Substitutions in a helical minibinder against UPF0145 protein PGRAT_04235

Target sequence: MIITTTSTIEGSPIRQYLGIATGEVIIGANVFRDFKASITDLVGGRSGAYEGKLQEARDTAFAEMTQKASGMGANMIVGVDIDYEVIRDGMLMVAVSGTAVIV

Starting binder, 90 residues: SELEEQLEIIRAIMEFARALEKGEEEEAEKIIEEVKKMGFDDTEEAVELMEEIKEAFEGKSPGERRPFLRELFRQIEEALEILEIILENQ

The site centered on a hydrophobic helical stretch of the target: V31, F32, F35, I39, L42 and V43. In the starting design, binder helix 1 met target F32 and F35, while helix 3 ran from F32 to V43 and made a salt bridge with K36. Helix 4 reached furthest, from target L42 past the loop at Y50 and the helix bearing L54 and R58 to strand residues Y84 and L92. Every structure and binding effect described here was computed, not measured. All substitutions were in the binder, and each mutant was built on and compared with the running best, initially the starting design.

1. L72F+A79G+N89L was predicted to be unfavorable for binding. F72 kept target I39 but lost L42, and G79 gave up the alanine's contact with target F35, which binder I10 also lost. L89 added target V86 to the existing contact with Y84. Thinner packing in the middle of the site, along with a helix-loosening glycine, may have outweighed that gain at the edge.

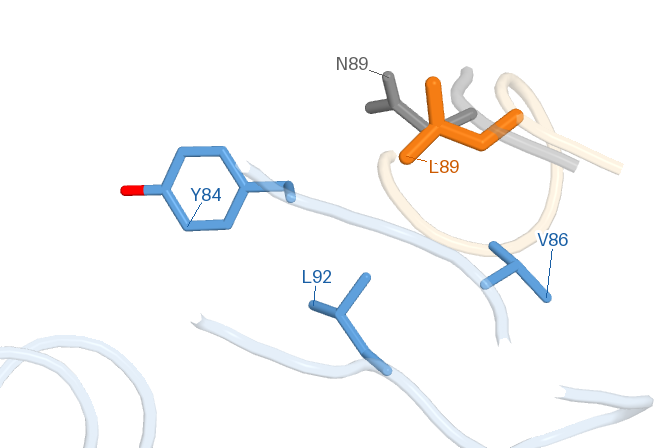
N89L near target Y84, V86 and L92, with the old side chain gray, the new one orange and target residues blue. In every panel, a dashed line is a polar contact in that particular model; the text goes by what most predictions agree on, which may be fewer bonds.

2. Against the target, the D42Y+P62A+E71Q mutant performed on par with the running best in the prediction. Y42 lay against target F32 as the aspartate had, Q71 stayed on target L42, and position 62 had no lasting contact either way. Binder L72 left target L42 and R74 lost its hydrogen bond to the target Y50 backbone, at no evident net cost.

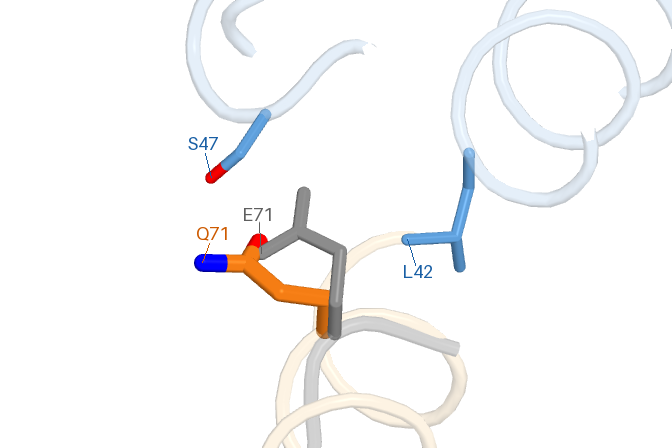
E71Q beside target L42 and S47.

3. Given F68Q+E71G, the model expected diminished binding. F68 had covered target L42 and V43, and E71 had rested on L42; their replacements only grazed these residues. Binder L72 and R74 lost the same contacts as in the previous mutant, so the likelier cost was uncovering this hydrophobic patch or putting glycine in the helix. New packing of Q75 on target F35 and E78 on target K53 did not compensate.

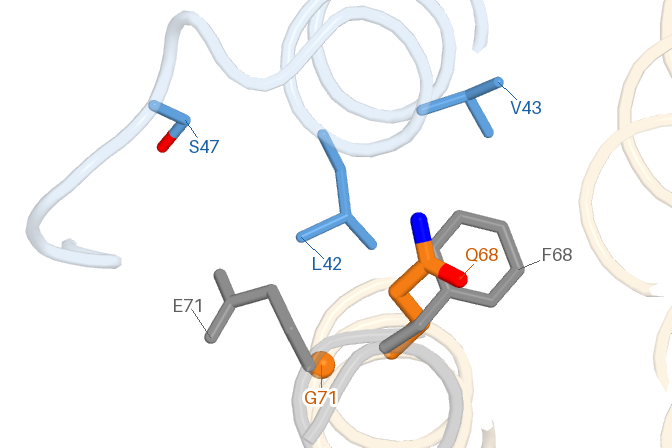
F68Q and E71G near target L42, V43 and S47.

4. As a result of L49I+R74A, predicted affinity was gained. I49 held target K36 and I39 but let go of F35, while A74 replaced the arginine's backbone hydrogen bond with packing against target Y50. Binder E71 also reached Y50, Q75 hydrogen-bonded to target S38, and E52 met target V43, although Q6 lost its bond to the target F32 backbone. The small alanine may have let the tyrosine settle against helix 4, but neither substitution was tested alone. Both were carried forward.

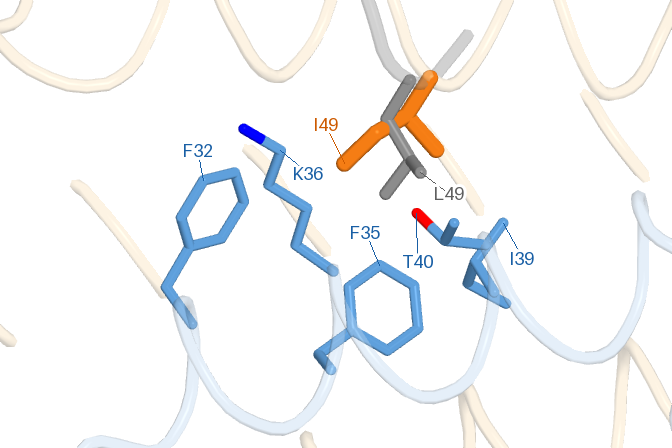
L49I among target F32, F35, K36, I39 and T40.

5. A74I+E78V+N89Y came out unfavorable in the calculation. E78 had hydrogen-bonded to target Y50 and to the backbone of K53 and L54, near the start of a helix, where a carboxylate is well suited to accept bonds from free amides. Valine retained only packing on target Y50 and G52. I74 and E71 also lost Y50, while Y89 remained on target Y84. The missing hydrogen bonds and poorer fit around Y50 were plausible causes.

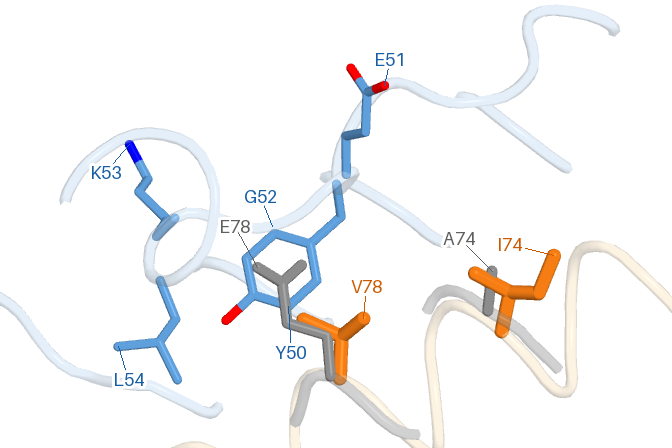
E78V and A74I along target Y50 through L54.

6. The E52M+E81I mutant was modelled as binding worse than the running best. M52 added target T40 to the contact with V43. I81, however, could not form the glutamate's salt bridge with target R58 and scarcely reached L54, and binder E78 lost its hydrogen bond to target Y50. Those polar losses may have mattered, though the cost could not be assigned to either substitution.

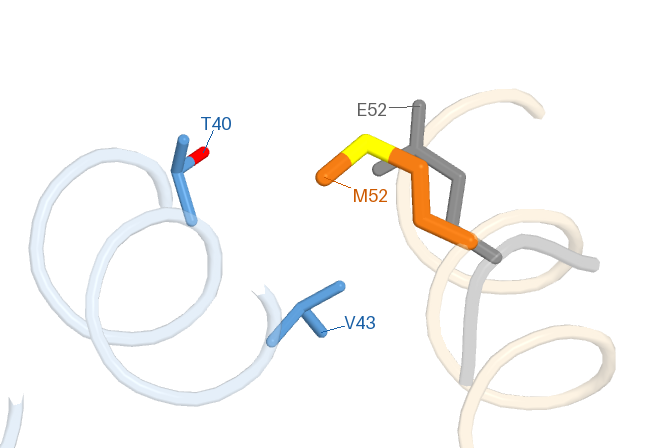
E52M beside target T40 and V43.

7. Given I76K+L83W+Q90Y, the model expected greatly diminished binding and could not place the binder reliably. I76 had sat against target F35 and L83 against V31, while Q90 had only brushed target V86. A charge at one hydrophobic position and a bulky ring at another could each have disrupted the fit, but there were no dependable new contacts to inspect.

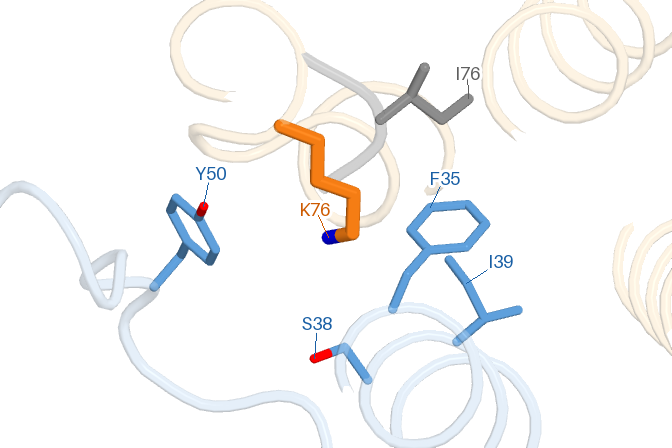
I76K, overlaid on the earlier design's pose, with target F35, S38, I39 and Y50.

8. With E52P+L72N, much of the predicted affinity was lost, and no trustworthy complex emerged. E52 had contacted target V43, and L72 target L42. Proline probably distorted helix 3, where it would interrupt the backbone hydrogen bonds, and asparagine was a poor chemical match for the target's leucine.

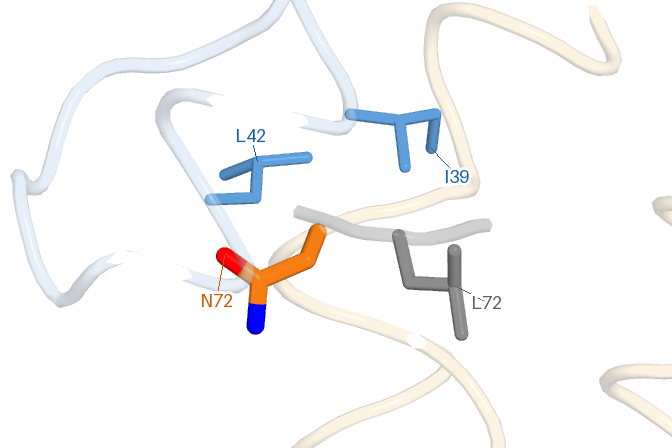
L72N near target I39 and L42.

9. E45I+L72W+N89G was computed to be strongly unfavorable, again leaving the binding mode uncertain. E45 had packed against target F32 and K36 and paired with the lysine's charge, which isoleucine cannot do. Tryptophan may have been too large for the place of L72 beside target L42, and glycine removed the side chain that had met target Y84. Any of these could have contributed.

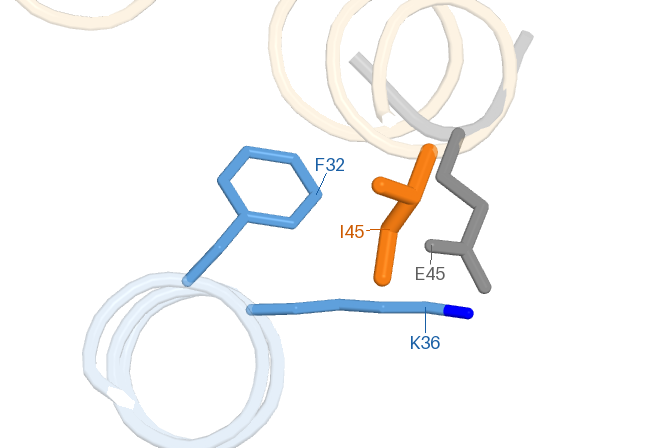
E45I, overlaid on the earlier design's pose, with target F32 and K36.

10. Against the target, the L72V+E78R mutant was predicted to perform worse than the running best. V72 still reached target L42. R78 bonded to the target Y50 backbone but lost the glutamate's bonds to the K53 and L54 backbone, and binder E71, A74 and Q75 all came off Y50. As with E78V, this suggested a need for a hydrogen-bond acceptor at 78, though neither replacement was made alone.

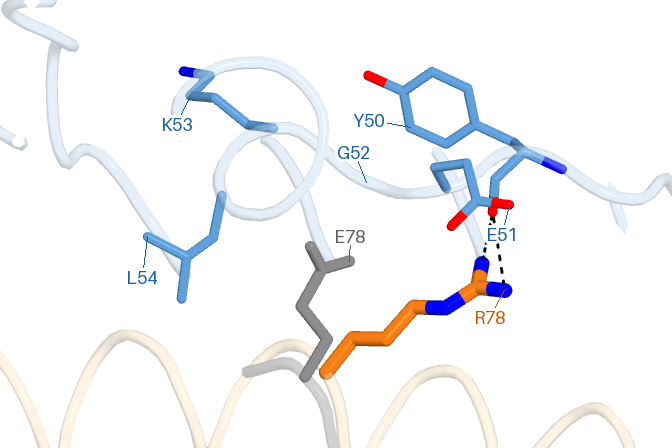
E78R along target Y50 through L54.

11. Given I13L+A56D+E71I, the model expected essentially unaltered binding. L13 kept target F35, and D56 kept target V43. I71 stayed on target L42 while exchanging Y50 for S47, and binder E52 lost target V43. With their main hydrophobic partners retained, these positions appeared fairly tolerant.

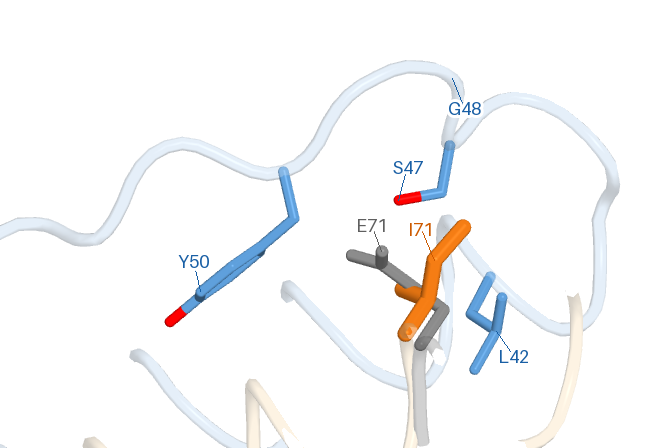
E71I with target L42, S47, G48 and Y50.

12. As a result of D42N+I53T+E81A, predicted affinity was neither gained nor lost to any clear degree. N42 remained on target F32, and T53 largely withdrew from target I39, while binder I49 picked up target F35. A81 lost both target L54 and the salt bridge with R58. That bridge therefore seemed dispensable here, making its loss alone a doubtful explanation for mutant 6.

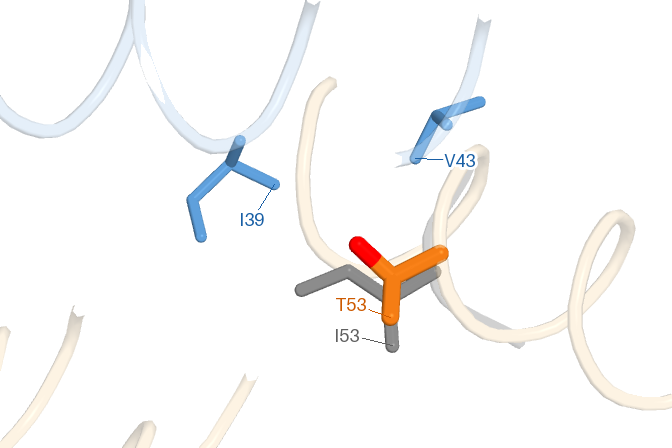
I53T near target I39 and V43.

13. K22R+I49L+E88A was unfavorable for modelled binding. Positions 22 and 88 had no persistent target contact before or after. Restoring L49 recovered target F35, but binder E52 lost target V43, E71 lost Y50, and Q75 lost its bond to S38, all contacts that had appeared in mutant 4. This suggested that isoleucine at 49 helped seat the surrounding helices, although indirect effects of the other substitutions remained possible.

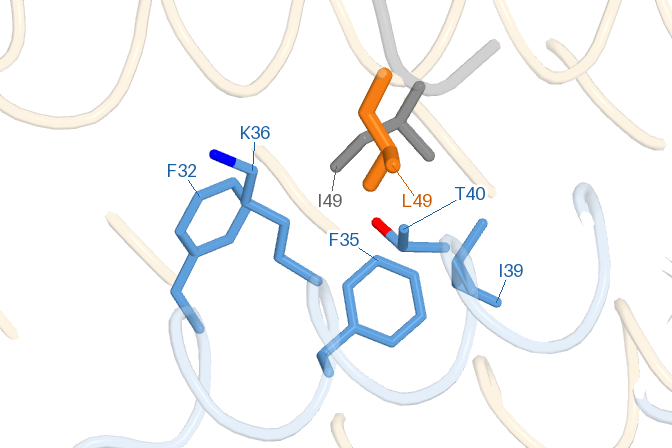
I49L among target F32, F35, K36, I39 and T40.

14. The E81Q+L83W mutant performed far worse than the running best in the prediction. Q81 kept target L54 without the R58 salt bridge, W83 extended from target V31 to F32, and binder A74 lost target Y50. These modest contact changes did not explain so large a drop. Because losing the bridge had been tolerated in mutant 12, and L83W had also been in mutant 7, the tryptophan's bulk was the stronger suspect.

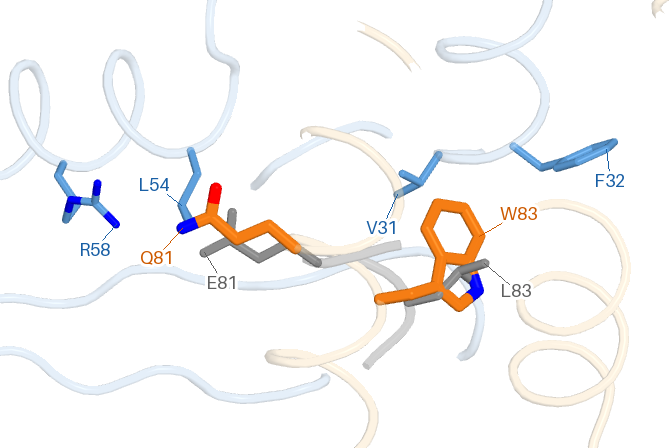
L83W and E81Q with target V31, F32, L54 and R58.

15. Given F68H+L72S+N89I, the model expected sharply diminished binding and found no reliable arrangement for the complex. F68 and L72 had both packed against target L42, and N89 against target Y84. Making both partners of L42 more polar probably deprived that end of the interface of hydrophobic support.

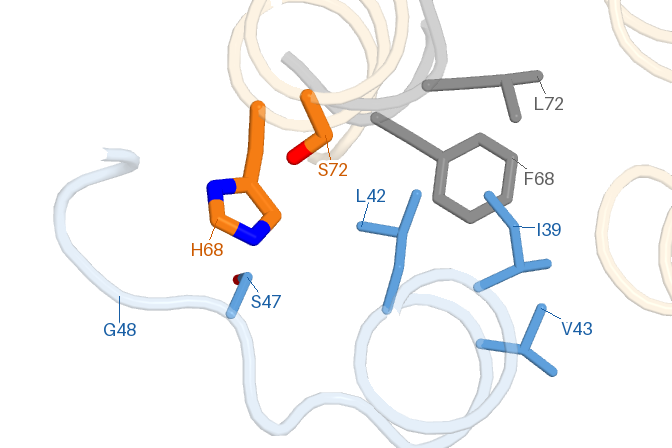
F68H and L72S, overlaid on the earlier design's pose, with target I39, L42, V43, S47 and G48.

16. Q6E+E71K+Q75I brought a gain in predicted affinity. I75 gave up the glutamine's hydrogen bond to target S38 but kept its packing on S38, I39 and Y50 and added F35 and L42, filling a largely nonpolar hollow. K71 stayed on target L42 and traded packing on Y50 for a hydrogen bond to the G48 backbone, a natural partner for a lysine amine. E6 rested on target F32 as before. The changes at 75 and 71 offered the readiest explanation, without being separable. All three substitutions were carried forward.

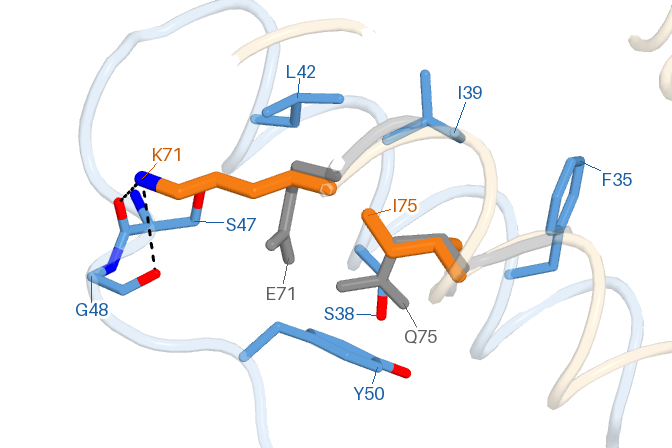
Q75I and E71K with target F35, S38, I39, L42, S47, G48 and Y50.

17. I10F+D42Y+A79K was predicted to be favorable. F10 kept target F32 and F35 and added V31, extending the aromatic cluster. K79 reached beyond the alanine's contact with target F35 to V31 and D34 and hydrogen-bonded to Y50, a role suited to a long aliphatic chain with a polar tip. Y42 stayed on target F32, which binder E45 and A46 also met, while E6 exchanged packing on F32 for a backbone hydrogen bond. D42Y had been part of neutral mutant 2, so the other two substitutions were likelier contributors. All three were kept.

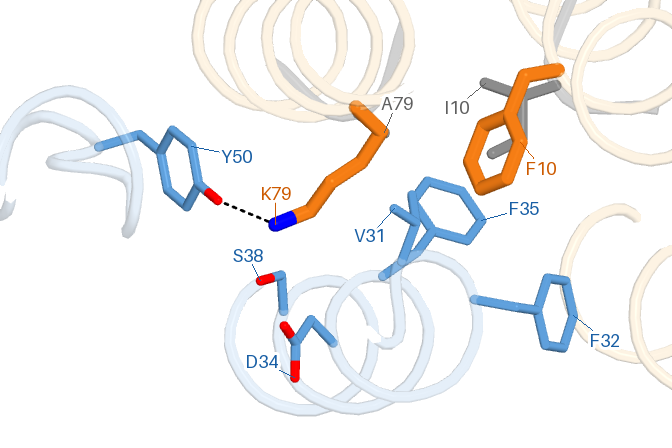
A79K and I10F with target V31, F32, D34, F35, S38 and Y50.

The best design overall was mutant 17, carrying Q6E+I10F+D42Y+L49I+E71K+R74A+Q75I+A79K. It was predicted to bind far better than the starting design, with a confidently modelled interface.

Final binder: SELEEELEIFRAIMEFARALEKGEEEEAEKIIEEVKKMGFDYTEEAVEIMEEIKEAFEGKSPGERRPFLRKLFAIIEEKLEILEIILENQ

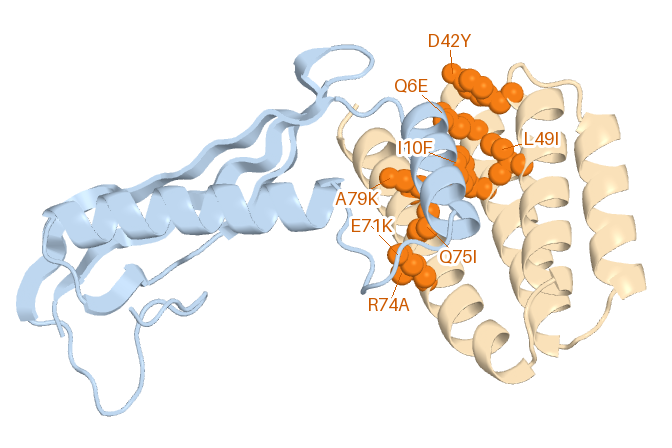
The whole final complex, with the target pale blue, the binder pale orange and side chains that differ from the start as orange spheres.

For this target, the predictions favored close hydrophobic packing along its V31-to-V43 stretch. In the binder, that meant phenylalanine at 10 against target V31, F32 and F35, isoleucine at 49 and 75 around target F35 and I39, F68 and L72 on target L42, and L83 on target V31. Around the target's Y50 loop, they favored a small residue at binder 74, lysines at 71 and 79 to donate hydrogen bonds, and glutamate at 78 to accept them from the K53 and L54 backbone. Binder E45 kept its salt bridge with target K36, whereas the one from E81 to target R58 appeared optional, and binder positions 13, 42, 53 and 56 tolerated the changes tried.

The predictions argued against polar residues at binder 68, 72 and 76, tryptophan at 83, and glycine or proline within the helices. Every mutant that replaced L72 or E78 did worse. Since all substitutions were made in combination, these remained inferred preferences, best supported where several mutants agreed.